Interviewer: The target is a KTSC domain-containing protein from Hyphomicrobium: MVKRRDFRKSSAIHAAEYDGARKTLDITFADGSCFTYLEVPDREYEGLVKAASVAEYFKKRIRDKYMCEERIVRRSSRTKKNAGTRKPRRTLH

The starting antibody Fv, numbered sequentially along each chain, is: VH: QVQLVQSGAEVKKPGASVKVSCKASGYTFTRNLIHWVRQAPGQGLEWMGYIAPRLRLAKYNEKFKGKATMTSDTSASTAYMELSSLRSDDTAVYYCARLRIRSIGFGYWGQGTTVTVSS VL: DIVMTQSPSTLSASVGDRVTITCKASQSINKHLAWYQQKPGKAPKLLISDASNLQSGVPSRFSGSGSGTEFTLTISSLQPDDFATYFCQQDQTSPYTFGQGTKLEIK

Predicted complex (target, then binder):
Amino acid sequence: MVKRRDFRKSSAIHAAEYDGARKTLDITFADGSCFTYLEVPDREYEGLVKAASVAEYFKKRIRDKYMCEERIVRRSSRTKKNAGTRKPRRTLH
Amino acid sequence: QVQLVQSGAEVKKPGASVKVSCKASGYTFTRNLIHWVRQAPGQGLEWMGYIAPRLRLAKYNEKFKGKATMTSDTSASTAYMELSSLRSDDTAVYYCARLRIRSIGFGYWGQGTTVTVSS
Amino acid sequence: DIVMTQSPSTLSASVGDRVTITCKASQSINKHLAWYQQKPGKAPKLLISDASNLQSGVPSRFSGSGSGTEFTLTISSLQPDDFATYFCQQDQTSPYTFGQGTKLEIK
Repeated sequence: MVKRRDFRKSSAIHAAEYDGARKTLDITFADGSCFTYLEVPDREYEGLVKAASVAEYFKKRIRDKYMCEERIVRRSSRTKKNAGTRKPRRTLH
Repeated sequence: QVQLVQSGAEVKKPGASVKVSCKASGYTFTRNLIHWVRQAPGQGLEWMGYIAPRLRLAKYNEKFKGKATMTSDTSASTAYMELSSLRSDDTAVYYCARLRIRSIGFGYWGQGTTVTVSS
Repeated sequence: DIVMTQSPSTLSASVGDRVTITCKASQSINKHLAWYQQKPGKAPKLLISDASNLQSGVPSRFSGSGSGTEFTLTISSLQPDDFATYFCQQDQTSPYTFGQGTKLEIK
């Protein structure tokens, strides 16, 4: 019942996890933060995973429409940061 | 450390209103919901609803629609719950609470605000 | 609304006893259940999340199990600090309902 998608092509959104029974959409952003969006219908997840631009779909249809809260998520160490050369990014969420 | 600090106890007469505050610290206020939970004397816990500070929108347990109004002030990092048209059965301790870990219950609680409604 | 029913409502036990508290949901909540401890005059304290995940700082004598509609909280060897009221809560579907509570008293 839980669906997951990694978005290797998106620089802003790394992953989505959708629980159809709870109607919750978990978005993992490039900065490692995770937010749970509430009362999200199935069609928004399906649209998000099929979208040409995941970031634009999220901004247009999800970000300002659904209530959300940040989850305490341990950052993955699988992708090393370029400490010292890393530039701040504008936060999509 | 995440902290939720609530306003002090209130004694009110039937028909009055009361506004309980919940000041948050130790995290970015707009990134999480503030939930409200009530506990009548000698009774269990009831989830009342939440305020989403980022959107300034609230969701209510249907039982409390028309009784409770949940708002927030981002500049003060404070959530509010106003109870209107108070009755004696509104006598309870009111808690604000926040989630601690994804997909689980409330890991952070205010100390509670006792509201007593008596003639 | 999902009704959460705890049993027993009151439990008398002695220090050192193994105690078990049961929580039943009126429909499946998968593993989305939390357990809280509450002492008089204090806010609830989260003990266990997602049915079985022990929270940091909670003694290992506390454990949780179950999924679907039946869940248990177990204290393997009761200590004086454990005399309190215990609540379960589902967070599967809003409204996020609590059980009525189980008061654990010294025998």

Designer: Every structure and outcome here is computed, and none is confirmed by experiment.

Interviewer: The first step pairs heavy-chain I101S in CDR-H3 with light-chain H32Y in CDR-L1. The isoleucine grazes target R71, and the histidine rests against target R22. What happens?

Designer: Predicted affinity rises, and both mutations enter the working design. Heavy-chain S101 lies against target I72 with a hydrogen bond between their backbones. Light-chain Y32 keeps the R22 contact and hydrogen-bonds to target D19, probably thanks to tyrosine's longer reach. Either mutation could account for the gain.

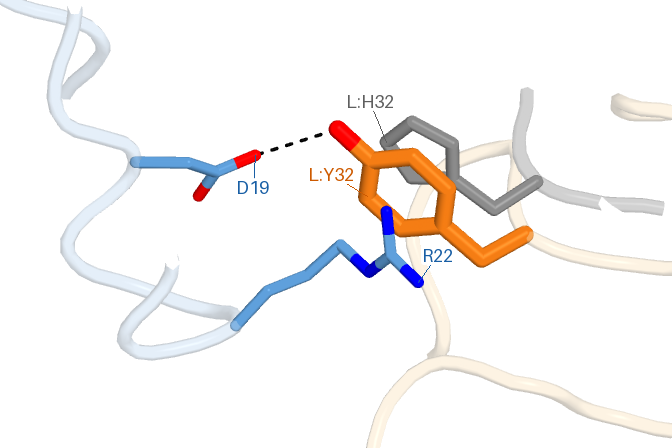
Light-chain H32Y beside target D19 and R22, with the old side chain gray, the new one orange and target residues blue. These views use one predicted model apiece and draw its polar contacts as dashes; the discussion ignores those that don't recur across predictions.

Interviewer: Next come heavy-chain L33H and H35R in CDR-H1. The leucine sits against target E69, which the histidine only brushes. How does the pair fare?

Designer: It underperforms in silico and is dropped. Heavy-chain R35 forms a salt bridge with E69, while H33 touches target L38, M67, C68 and E69, hydrogen-bonding to C68 and E69. However, heavy-chain S101 loses target I72 and heavy-chain L55 loses target D64, so the local gains may cost fit elsewhere.

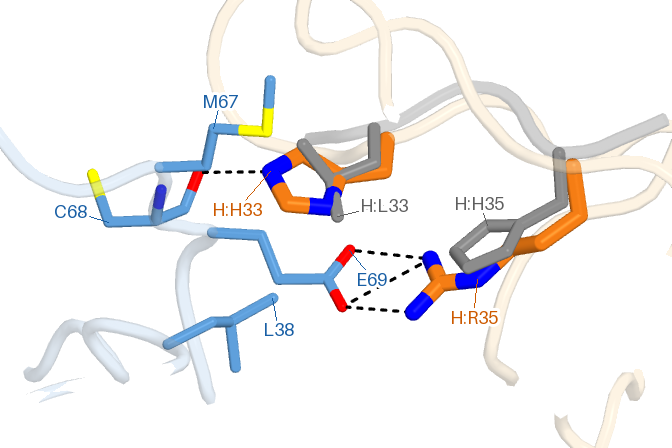
Heavy-chain L33H and H35R with target L38, M67, C68 and E69.

Interviewer: What about heavy-chain L55E in CDR-H2, where the leucine touches target D64 and M67?

Designer: Predicted affinity falls sharply, so the leucine stays. Glutamate keeps only M67, and neighboring heavy-chain R54 loses its salt bridge to D64 and its hydrogen bond to the target R63 backbone. Repulsion between the new carboxylate and D64 is a likely cause.

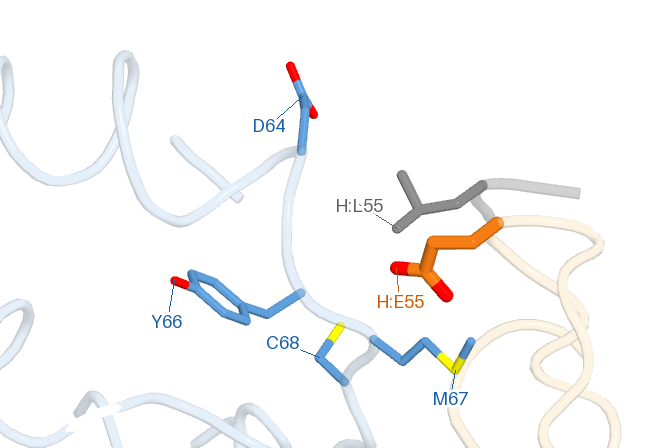
Heavy-chain L55E with target D64, Y66, M67 and C68.

Interviewer: And heavy-chain L33R, replacing the leucine that lies against target E69?

Designer: The calculation strongly disfavors it, and it is set aside. No reliable binding geometry emerges, so contacts cannot explain the result. Arginine looks like a natural partner for glutamate, but this position may prefer a compact, nonpolar side chain.

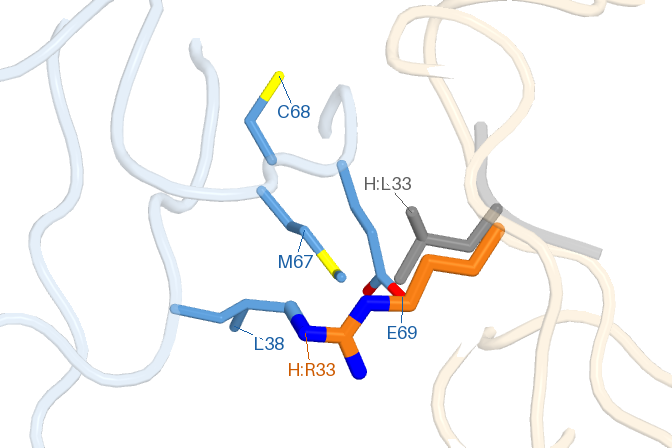
Heavy-chain L33R with target L38, M67, C68 and E69.

Interviewer: Suppose heavy-chain L33Q comes with L57G in CDR-H2. Those leucines contact target E69 and M67, respectively.

Designer: That variant underperforms badly in silico, and both leucines remain. The complex is too uncertain to read. Glutamine adds polarity, while glycine removes a packing surface and loosens the backbone, so either could be responsible.

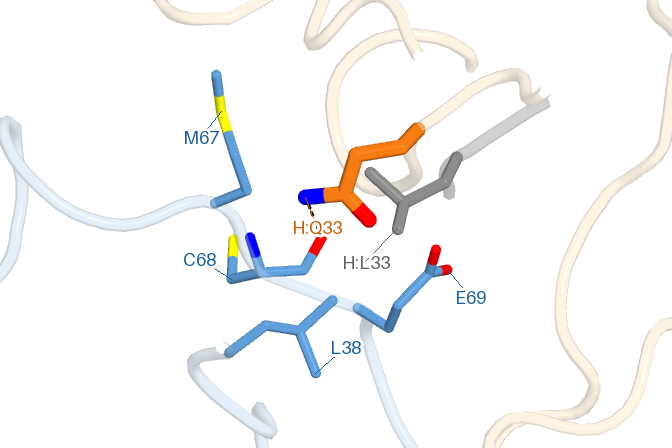
Heavy-chain L33Q with target L38, M67, C68 and E69.

Interviewer: Light-chain Y32Q replaces the tyrosine that hydrogen-bonds to target D19 and leans on target R22. What is the result?

Designer: A large fall in predicted affinity, so the working design keeps tyrosine. The new contacts cannot be assigned with confidence. Glutamine can make hydrogen bonds, but it lacks the broad ring that plausibly supports the arginine.

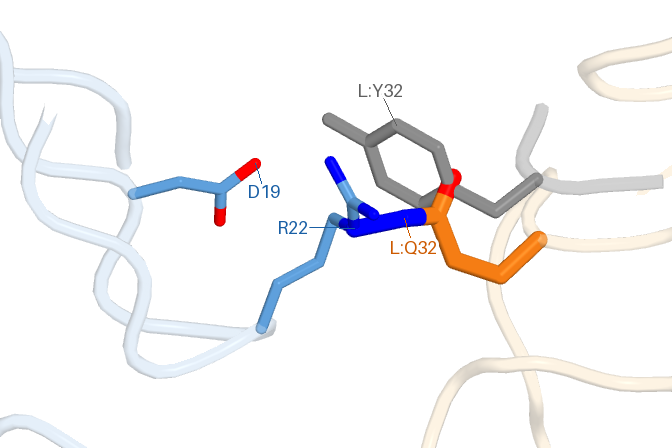
Light-chain Y32Q with target D19 and R22.

Interviewer: How about light-chain S94D in CDR-L3? The serine is just within reach of target E39.

Designer: It is disfavored by the calculation and left out. The aspartate puts a negative charge close to E39, which probably repels it. Across the site, heavy-chain S101 also loses its backbone hydrogen bond to target I72.

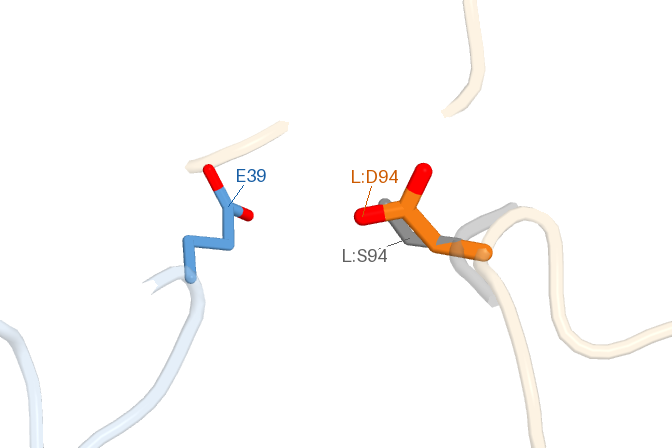
Light-chain S94D with target E39.

Interviewer: In CDR-H3, heavy-chain I104V changes a residue that presses against target R22. Which way does it go?

Designer: Predicted affinity falls, and valine is not adopted. Shorter by a carbon, it scarcely reaches R22, and heavy-chain S101 no longer nestles against target I72. The position seems to need enough bulk to span the gap.

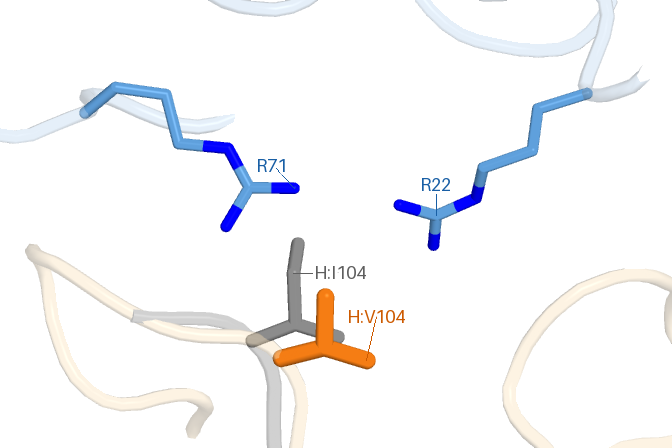
Heavy-chain I104V with target R22 and R71.

Interviewer: Now take heavy-chain L55M with L57W. Both leucines touch target M67, and L55 also meets target D64.

Designer: Predicted affinity is essentially level, so the working design stands. Methionine retains M67, and tryptophan spreads along target D64, K65, Y66 and M67. Meanwhile, heavy-chain R54 trades target R63 and D64 for a hydrogen bond to the target H93 backbone, and heavy-chain S101 loses its bond to target I72. The broader packing may roughly offset those losses.

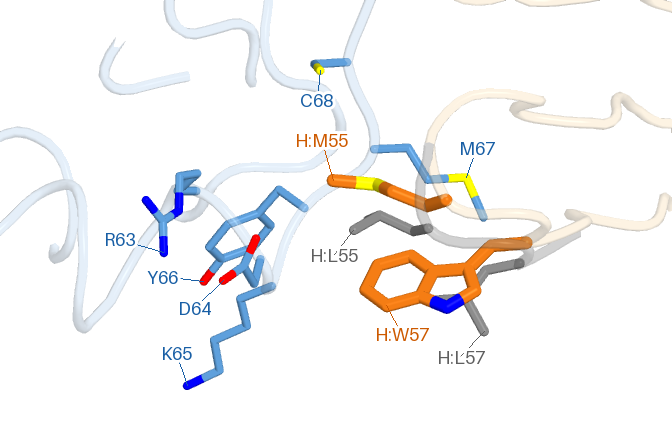
Heavy-chain L55M and L57W with the target stretch from R63 to C68.

Interviewer: What follows from light-chain Y32M plus Q92L in CDR-L3? The tyrosine engages target D19 and R22, while the glutamine skims target A21 and R22.

Designer: The pair is heavily disfavored by the calculation, and neither is kept. There is no trustworthy placement of the antibody to inspect. Losing the tyrosine's ring and hydroxyl would fit the Y32Q result, though Q92L may contribute.

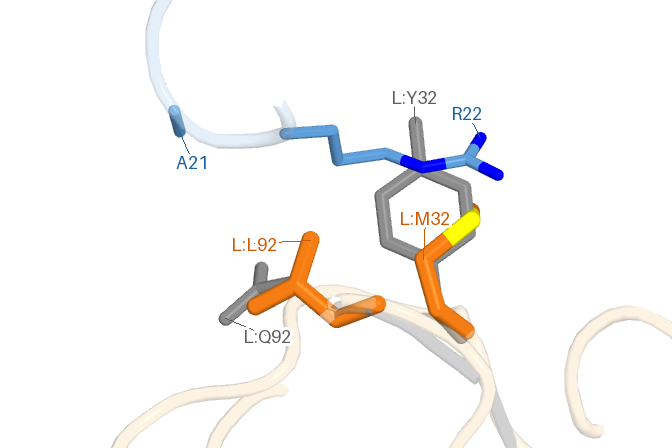
Light-chain Y32M and Q92L with target A21 and R22, the old binder overlaid on the new pose.

Interviewer: Heavy-chain R100S alters a CDR-H3 arginine that has no consistent contact with the target. What does that do?

Designer: It outperforms the working design in silico and is carried forward. The serine's backbone hydrogen-bonds to target R71. Since that bond does not use the side chain, the benefit may come from removing bulk and positive charge, letting the loop settle near a target arginine.

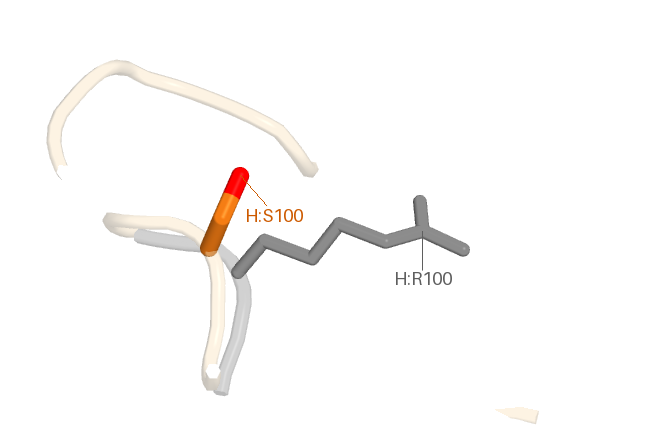
Heavy-chain R100S, with no target residue near enough to be drawn.

Interviewer: And heavy-chain K59Y in CDR-H2? The lysine lies along target E39 and forms a salt bridge with it.

Designer: Predicted affinity falls, so lysine is retained. Tyrosine contacts target M67 instead of E39. Extra packing on that methionine apparently cannot replace the charge pair.

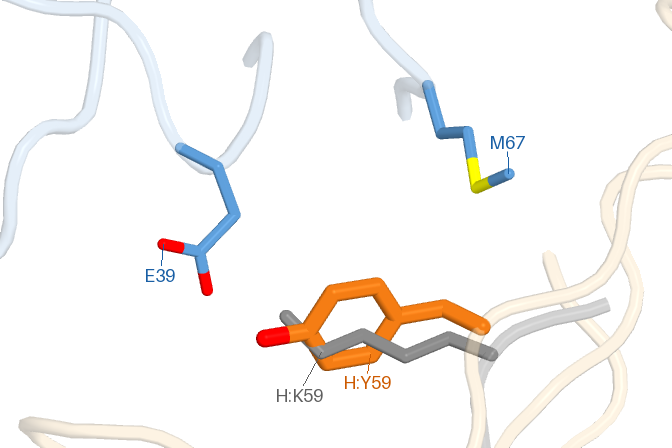
Heavy-chain K59Y with target E39 and M67.

Interviewer: Heavy-chain I104F returns to the isoleucine beside target R22. How does it compare?

Designer: The calculation favors it, and it joins the working design. Phenylalanine keeps R22 and also reaches target T36. Heavy-chain N32, H35 and the L33 backbone gain hydrogen bonds to target E69, although light-chain Q92 slips off R22. Together with the valine result, this suggests a space that a larger hydrophobic side chain fills better.

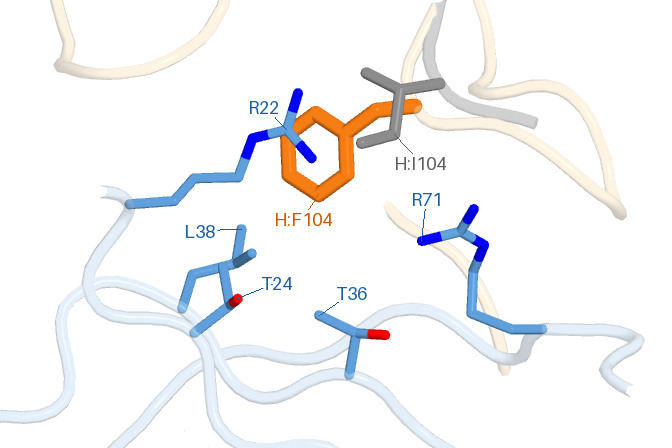
Heavy-chain I104F with target R22, T24, T36, L38 and R71.

Interviewer: What of heavy-chain R54G? This CDR-H2 arginine bonds to the backbone of target R63 and pairs with target D64.

Designer: Predicted affinity falls steeply, and the arginine stays. Glycine makes no lasting contact. Heavy-chain R31, H35 and L55 also lose their contacts with target F35, E69 and D64, respectively, so the arginine may steady more than its own corner of the site.

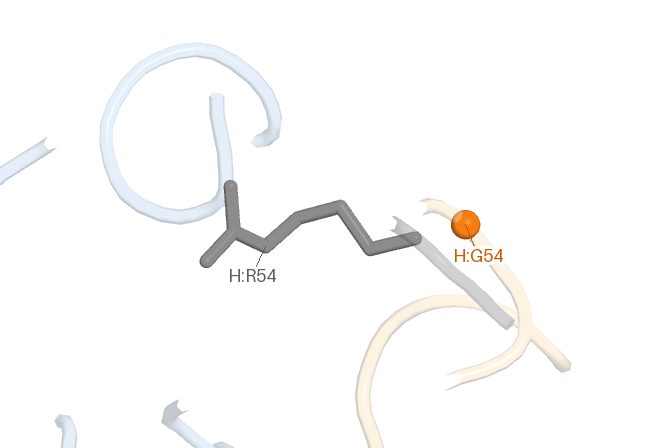
Heavy-chain R54G, the old binder overlaid on the new pose, with no target residue near enough to be drawn.

Interviewer: Next door, heavy-chain L55G replaces the leucine resting on target D64 and M67. What is the verdict?

Designer: It underperforms in silico and is discarded. Both contacts vanish, heavy-chain R54 releases target R63 and D64, and heavy-chain H35 loses its bond to target E69. Leucine probably helps seat this loop. Glutamate costs more in its own comparison, consistent with an added charge penalty.

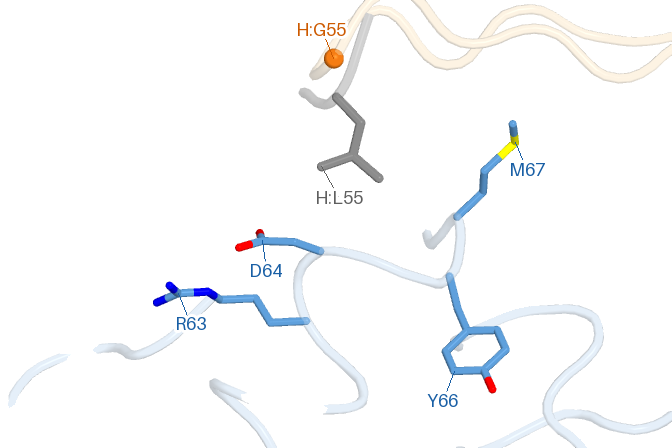
Heavy-chain L55G with target R63, D64, Y66 and M67.

Interviewer: This step combines heavy-chain K59Y with L99Y in CDR-H3. The lysine pairs with target E39, and the leucine touches target E69.

Designer: The combination is disfavored by the calculation, leaving the working design unchanged. Heavy-chain Y59 again exchanges E39 for target M67. Heavy-chain Y99 still touches E69, but heavy-chain H35 loses its hydrogen bond there. Because K59Y underperforms alone, the effect of L99Y is unclear.

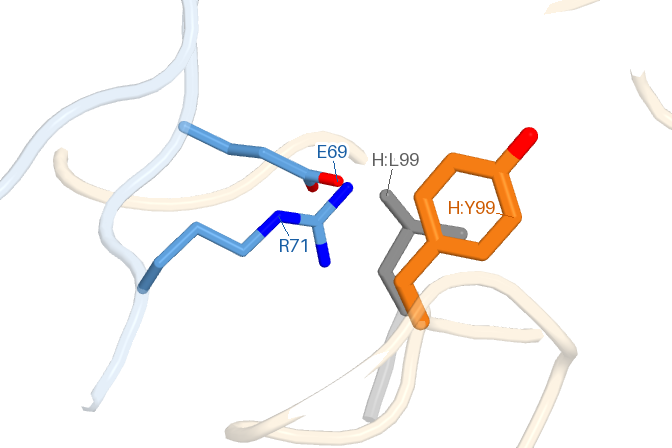
Heavy-chain L99Y with target E69 and R71.

Interviewer: How does light-chain Y32L do? The tyrosine now lies against target D19 and R22, with its hydrogen bond to D19.

Designer: Predicted affinity falls, and tyrosine is kept. Leucine holds R22 but loses D19, while heavy-chain H35, L55 and K59 each give up some contact. Nonpolar packing appears to do only part of tyrosine's job.

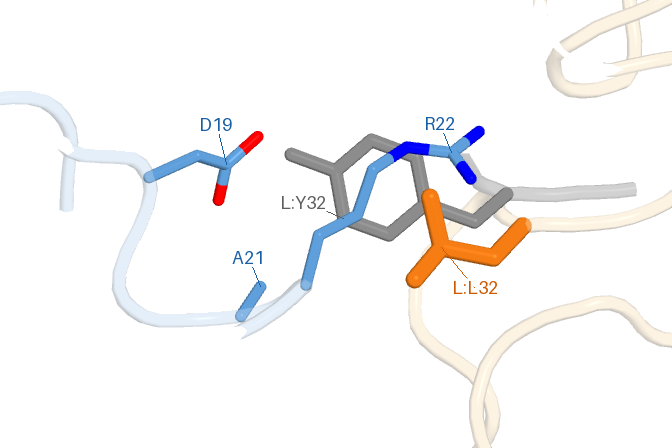
Light-chain Y32L with target D19, A21 and R22.

Interviewer: Which design comes out best overall?

Designer: The one carrying heavy-chain R100S, I101S and I104F with light-chain H32Y. Its predicted affinity is far above that of the starting design, and its interface is modelled with confidence. Its sequence is: VH: QVQLVQSGAEVKKPGASVKVSCKASGYTFTRNLIHWVRQAPGQGLEWMGYIAPRLRLAKYNEKFKGKATMTSDTSASTAYMELSSLRSDDTAVYYCARLSSRSFGFGYWGQGTTVTVSS VL: DIVMTQSPSTLSASVGDRVTITCKASQSINKYLAWYQQKPGKAPKLLISDASNLQSGVPSRFSGSGSGTEFTLTISSLQPDDFATYFCQQDQTSPYTFGQGTKLEIK

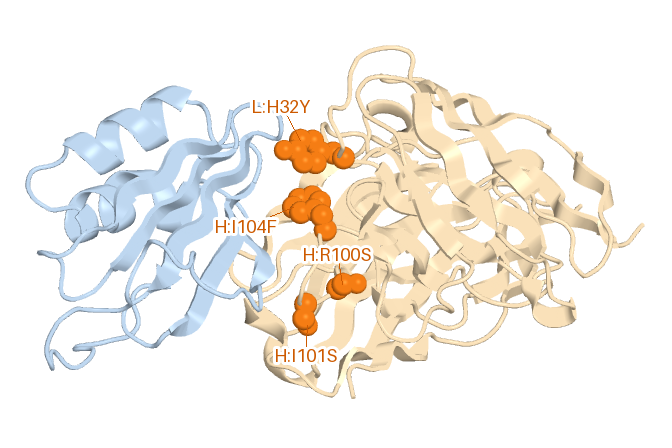
The whole final complex, with the target pale blue, the binder pale orange and side chains that differ from the start as orange spheres.

Interviewer: So what does this target want from a binder?

Designer: The predictions favor aromatic and acidic side chains around target R22. Heavy-chain F104 and light-chain Y32 supply the rings, with the tyrosine also bonding to target D19, while light-chain D50 and D91 supply salt bridges.

Around target M67, they favor hydrophobic packing, provided by heavy-chain Y50, A52, L55 and L57. Target E69 takes packing from heavy-chain L33 and L99 and hydrogen bonds from heavy-chain N32 and H35. Positive charges fit where heavy-chain R31, R54 and K59 meet target E70, D64 and E39, respectively, though R31 is never varied. Near target R71 and I72, the favored loop has small serines at heavy-chain 100 and 101 and bonds through its backbone, although the contribution of S101 is not isolated.

The predictions argue against acids at heavy-chain 55 or light-chain 94, which face target acids, and against giving up heavy-chain R54, heavy-chain K59 or light-chain Y32. They also disfavor trimming heavy-chain 55 or 104, along with every variant that puts a polar or charged residue at heavy-chain 33, even when it adds local contacts.